Side-chain swaps in a minibinder against an Acinetobacter glycosyltransferase

The target was a glycosyltransferase family 25 protein from Acinetobacter bereziniae.

Target sequence: MNFVISLASAKERRLHIVNEFQAQNIEFIFFDAIQPEQISSMEEKYGISLINSGLTAGEKACFFSHVEIWNIAVSKEMKYIAIFEDDVFFS

Starting binder sequence: RHVVARVSFRRTFVSLFEALRRRAEERGGSPEDAELNIEFIADSPLLREMVEMFREEGADVRERREGDETIITIRFDGGRFRFRVR

The predicted pose of the binder on its target:
């Protein structure tokens, strides 16, 4: 399964992704990017602390977006996943 | 089949480490001492999957006890990572 990390509010960028993936006949799912206000709940959920990491709030959110997707893939026993950012282009 | 998912995770870990190193350099710090520190409250399945991801790709993974904590040091693709487990 292909995941595209994108803010749920980024409608124009999501439309771009839909057009790019449809043009290539590639199936995908949007993943709602973790936002900075969710970091504390993600730390509690996974038992992970990034307080001493030196990462910015945006970097911590990015880390947890990838952790969430990986957890989904493991939970559903997916044989294959790929993770994309919402600025991807296919040539 | 975790291989493709693990590739994406490795890229993320390395990218985050490089951001830390770059910021240390810009602020006159010691970039050679840069290390991405992640703290885990338990020796969880998630922790072990992350460690195994690095091992499968040939990372230098070293584990030791320090009192009641376990310290896992990982060197991979020029990045340095430290997992501290309570």

All structures, and all judgments of whether a swap helped or hurt binding, were computed rather than measured.

Trial 1 combined T12S and N37T, and the variant was expected to be a much weaker binder than the starting design. In the binder's first helix, T12 had packed against and hydrogen-bonded to target H66, which serine only grazed. Position 37, on the first strand, was marginal with either residue. The binder shifted, losing packing on target H66, I81 and I83. The missing threonine methyl may have mattered, but the swaps were not separated.

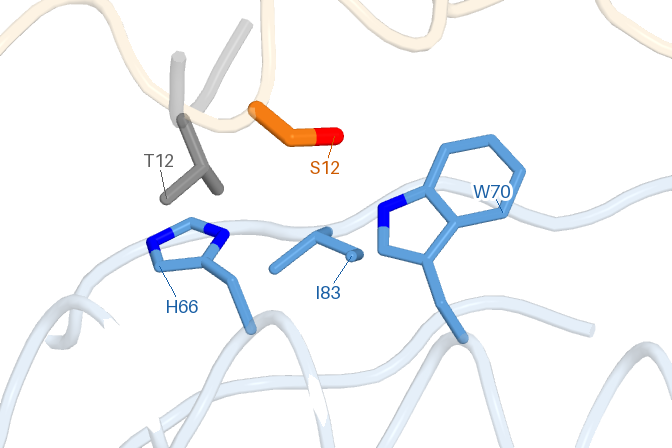
T12S near target H66, W70 and I83, with the old binder overlaid on the new pose (old side chain gray, new orange, target residues blue). Here and below, any dashes link polar atoms that lie close in one sampled model; some don't hold up in repeat predictions, and the text doesn't count them.

In trial 2, F9P gave what was expected to be a far weaker binder. The F9 ring, in the first helix, had rested on target H66, V67 and W70. Proline met target Y80 and I81 instead, and the displaced binder formed some new contacts but lost the hydrogen bond from T12 to target H66. Proline probably could not replace the broad aromatic surface.

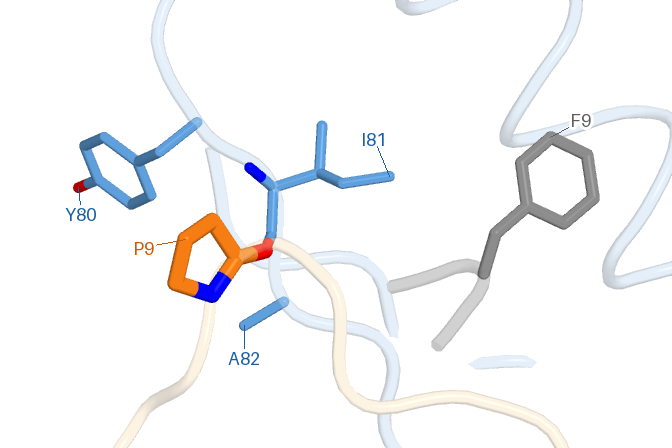
F9P near target Y80, I81 and A82, with the old binder overlaid on the new pose.

Trial 3 paired L16F with E39M, and much weaker binding was predicted. Helix residue L16 had lain against target L55, E59 and F63, while strand residue E39 paired with the backbone of target S49 and hydrogen-bonded to target N52. The variant could not be placed reliably, so crowding by the ring and loss of a polar contact remained only possible causes.

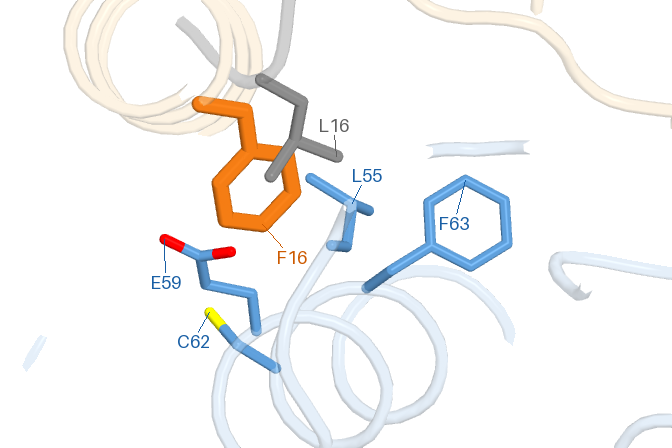
L16F with target L55, E59, C62 and F63.

L20A and R23D, both in the first helix, made up trial 4 and were expected to yield a much weaker binder. L20 had covered target G54 and L55, and R23 had formed a hydrogen bond to the target G54 backbone and a salt bridge with target E59. No dependable complex emerged. Plausibly, alanine removed nonpolar surface while aspartate brought like charges together.

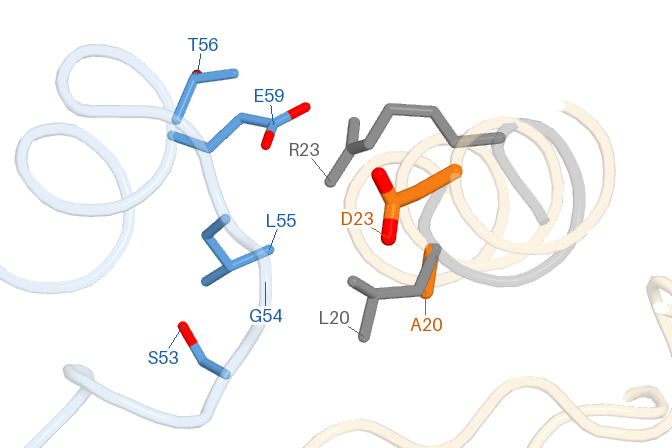
L20A and R23D with target S53, G54, L55, T56 and E59.

Trial 5 introduced A24L in the first helix, and this variant was expected to be a stronger binder. Neither residue touched the target consistently, so the contacts did not explain the gain. The A24L variant replaced the starting sequence as the working design.

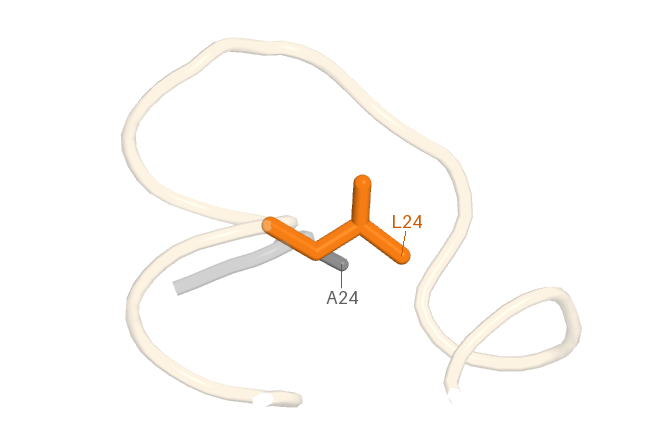
A24L, with no target residue near enough to be drawn.

With V7Q and L16Y, the trial 6 variant was expected to be a weaker binder than the working design. Loop position 7 made no steady contact before or after. Tyrosine kept leucine's packing on target L55, E59 and F63 and added hydrogen bonds to the target backbone at E59 and F63, leaving the decline unexplained by contacts.

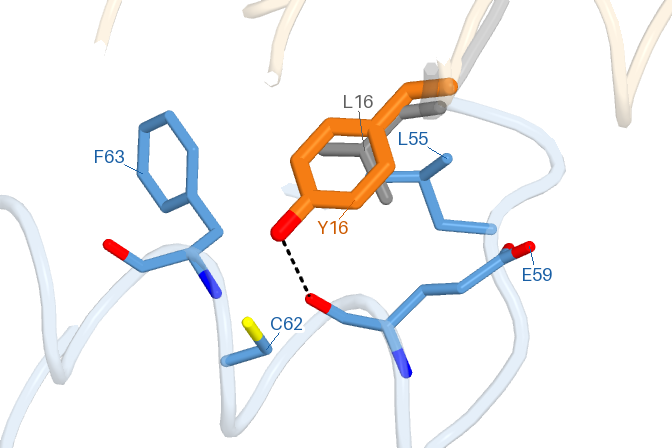
L16Y with target L55, E59, C62 and F63.

Trial 7 joined L16F to L36D, and a far weaker binder was expected. L16 in the helix and L36 in the first strand had both leaned on target L55. The variant had no trustworthy placement. A carboxylate beside that nonpolar side chain would probably be costly, although the phenylalanine could also have been responsible.

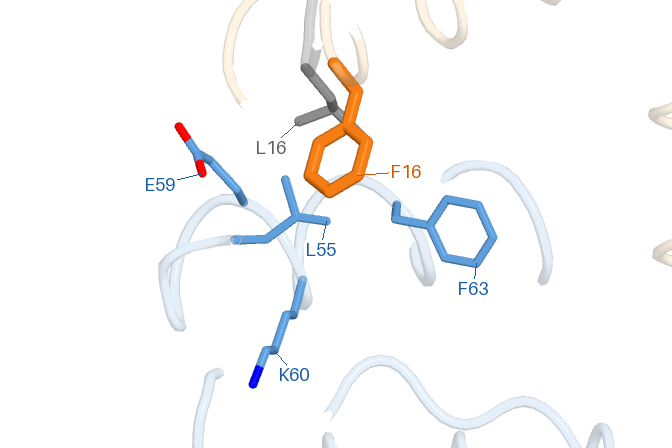
L16F with target L55, E59, K60 and F63, the variant overlaid on the earlier pose.

In trial 8, S8T and L20F were predicted to weaken binding greatly. Loop residue S8 had hydrogen-bonded to target H66 and packed against target I83, whereas threonine bonded to the I83 backbone. F20 reached target G54 but not L55, and binder L16 also lost target L55. The ring may have fitted this patch poorly, though neither swap was isolated.

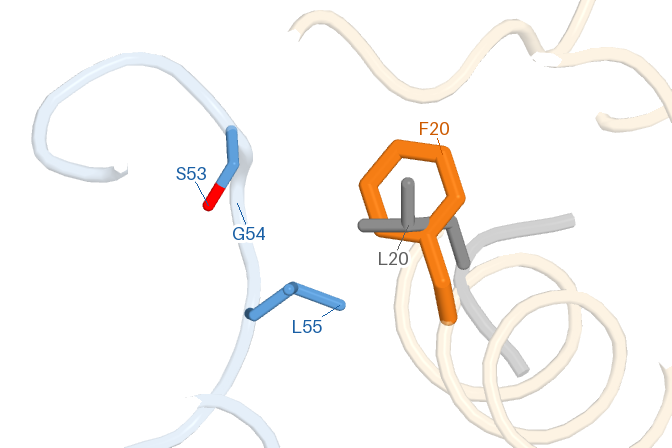
L20F with target S53, G54 and L55.

Trial 9 tested L16I alone, which was expected to make a much weaker binder. Isoleucine retained target E59 but lost L55 and F63. Despite new contacts elsewhere, binder F9 also came away from target H66 and V67. Because the residues are isomers, shape probably mattered: isoleucine branches nearer the backbone and suits helices less well.

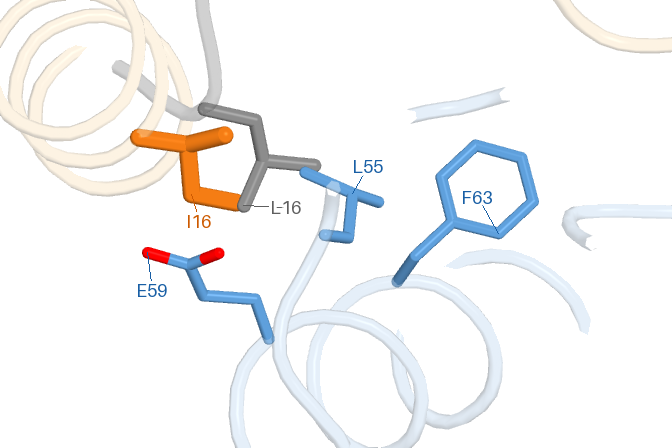
L16I with target L55, E59 and F63.

N37E and L46A were combined in trial 10, with far weaker binding predicted. N37 had only brushed target N52 and S53, while L46, in the second helix, had packed against target Y46. Shortening the leucine may have removed useful hydrophobic contact, but no reliable complex was available to show it.

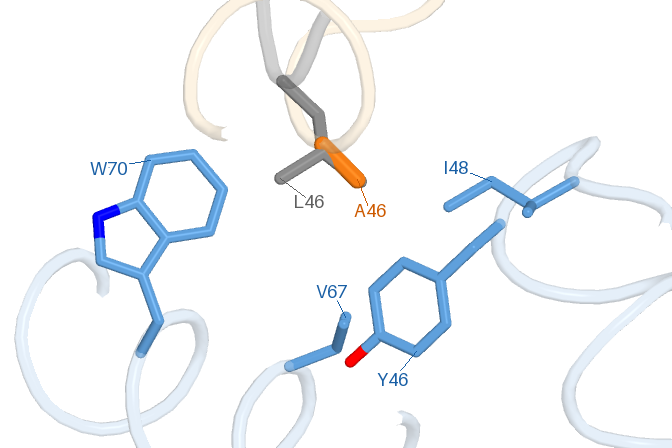
L46A with target Y46, I48, V67 and W70, the variant overlaid on the earlier pose.

Trial 11 placed F9P in the working design, and the result was expected to be a much weaker binder. Phenylalanine had spanned target F63, H66, V67 and W70, of which proline kept only W70. As in trial 2, the position appeared to need a large side chain.

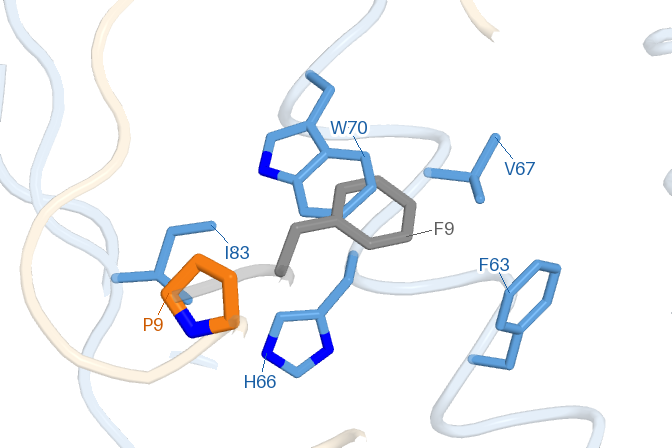
F9P with target F63, H66, V67, W70 and I83.

E39Y, in trial 12, was expected to produce a far weaker binder. Glutamate had paired its backbone with target S49 and both packed against and hydrogen-bonded to target N52. With tyrosine, the binding mode was uncertain. Backbone pairing needs no particular side chain, so the polar fit to N52 may have been what both tyrosine and the earlier methionine lacked.

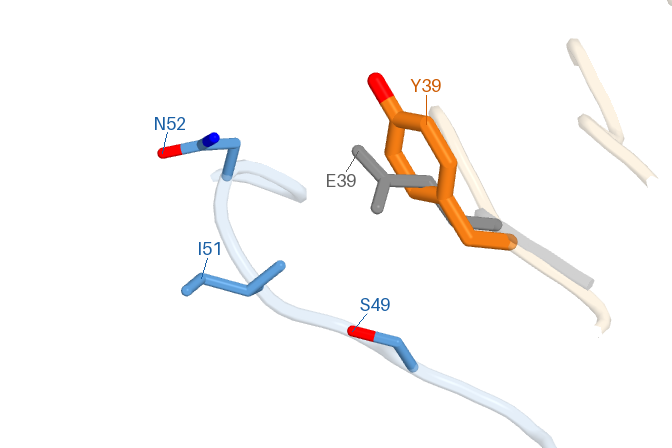
E39Y with target S49, I51 and N52.

Trial 13 made the swap R23N, and predicted binding fell sharply. Arginine had reached the target G54 backbone and the target E59 carboxylate, whereas the variant could not be positioned with confidence. Asparagine is short and neutral, which suggested that losing reach and positive charge was harmful even without aspartate's repulsion.

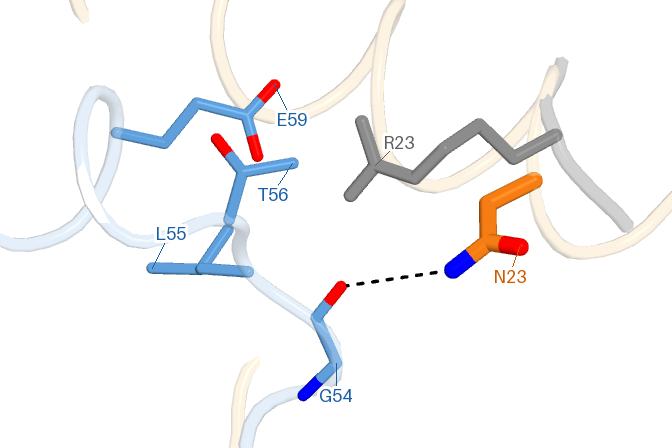
R23N with target G54, L55, T56 and E59.

Trial 14 combined F13M in the first helix with M53A in the second, and a stronger binder was expected. F13 had packed against target F63, whereas M13 lay on target W70. Binder position 53 had no steady contact either way. The pose changed: F9 left target H66 and V67 for V74, S8 left target H66 for Y80, and T12 hydrogen-bonded to target W70. Flexible methionine may have let the helix reseat, but neither swap was tested alone. Both joined A24L in the working design.

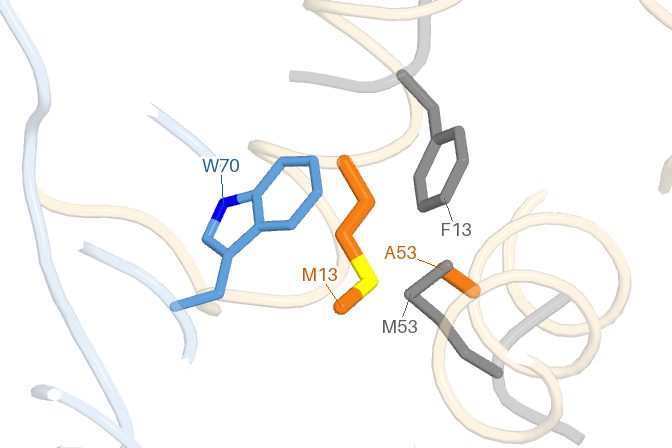
F13M and M53A with target W70, the old binder overlaid on the new pose.

In trial 15, the first-helix swaps F17V and L20M were expected to give a much weaker binder than the new working design. F17 had rested on target F63, while the smaller valine made no lasting contact. L20 had touched target L55, E59 and F63, whereas methionine touched G54 and L55. The binder moved, with T12 returning to target H66. Packing around target F63 may therefore have supported the reseated helix.

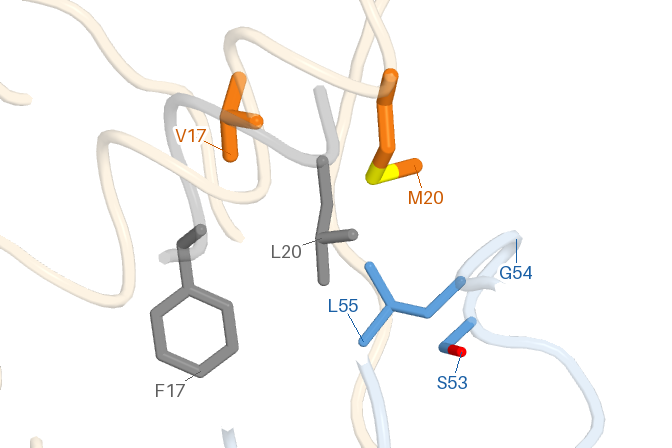
F17V and L20M with target S53, G54 and L55, the old binder overlaid on the new pose.

Trial 16 brought together L36A and M50K, and the variant was expected to be a far weaker binder. L36, on the first strand, had covered target L55, and M50, in the second helix, had lain against target W70. No convincing complex was obtained. Trimming one nonpolar side chain and putting a charge in place of the other could each have spoiled hydrophobic packing.

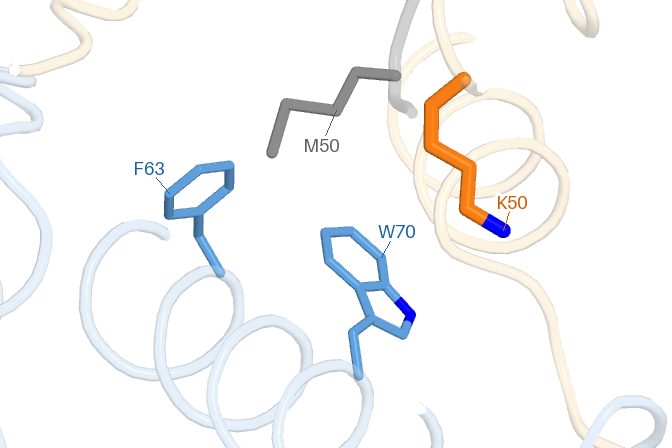
M50K with target F63 and W70, the variant overlaid on the earlier pose.

Trial 17 tested V7Q alone, and a weaker binder was expected. V7 had by then acquired a backbone hydrogen bond with target I81, but glutamine held no steady contact. The binder shifted, with V4 and A5 gaining target I81, F9 losing target V74, and T12 losing its bond to target W70. Valine's preference for an extended backbone may have helped shape this loop, which would also fit trial 6.

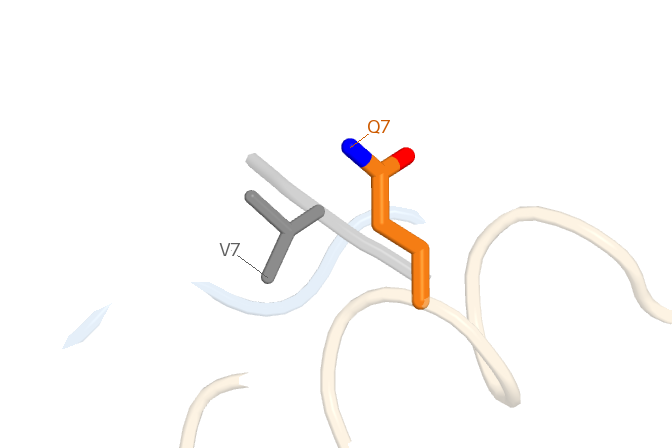
V7Q, with the old binder overlaid on the new pose and no target residue near enough to be drawn.

The best design overall came from trial 14 and carried F13M, A24L and M53A. It was expected to be a far stronger binder than the starting design, and its interface was predicted with confidence.

Final binder sequence: RHVVARVSFRRTMVSLFEALRRRLEERGGSPEDAELNIEFIADSPLLREMVEAFREEGADVRERREGDETIITIRFDGGRFRFRVR

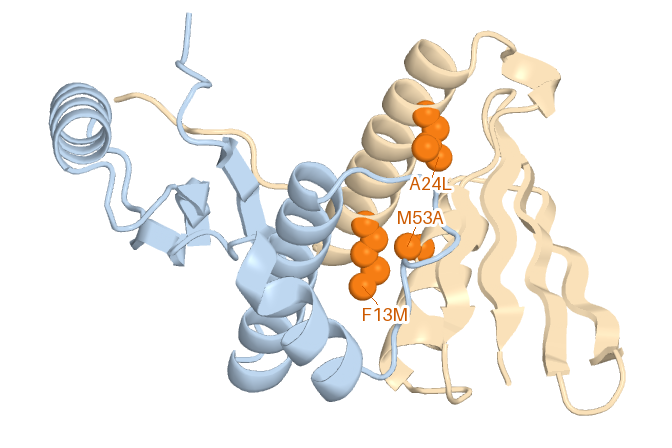
The whole final complex, with the target pale blue, the binder pale orange and the side chains that differ from the start as orange spheres.

The predictions favored a first helix with a broad nonpolar face: an aromatic F9 against target W70, V74 and I81, M13 on target W70, and L16, F17 and L20 around target F63. Binder T12 added a hydrogen bond to target W70, and L24 ultimately lay against target G54 and L55. Long, positive side chains suited the area around target E59, where binder R23 packed and R27 had taken over the salt bridge.

Elsewhere, the models favored hydrophobic binder residues L36, I38, F40 and M50 against target L55, L50, I48 and W70, respectively, and glutamate at position 39 beside target N52. Backbone hydrogen bonds joined binder V7, E39 and I41 to target I81, S49 and G47. Single swaps argued against glutamine at 7, proline at 9, isoleucine at 16, asparagine at 23 and tyrosine at 39. Paired swaps suggested, less firmly, avoiding aromatic rings at 16 and 20, smaller side chains at 12, 17, 20, 36 and 46, and charges at 36 and 50.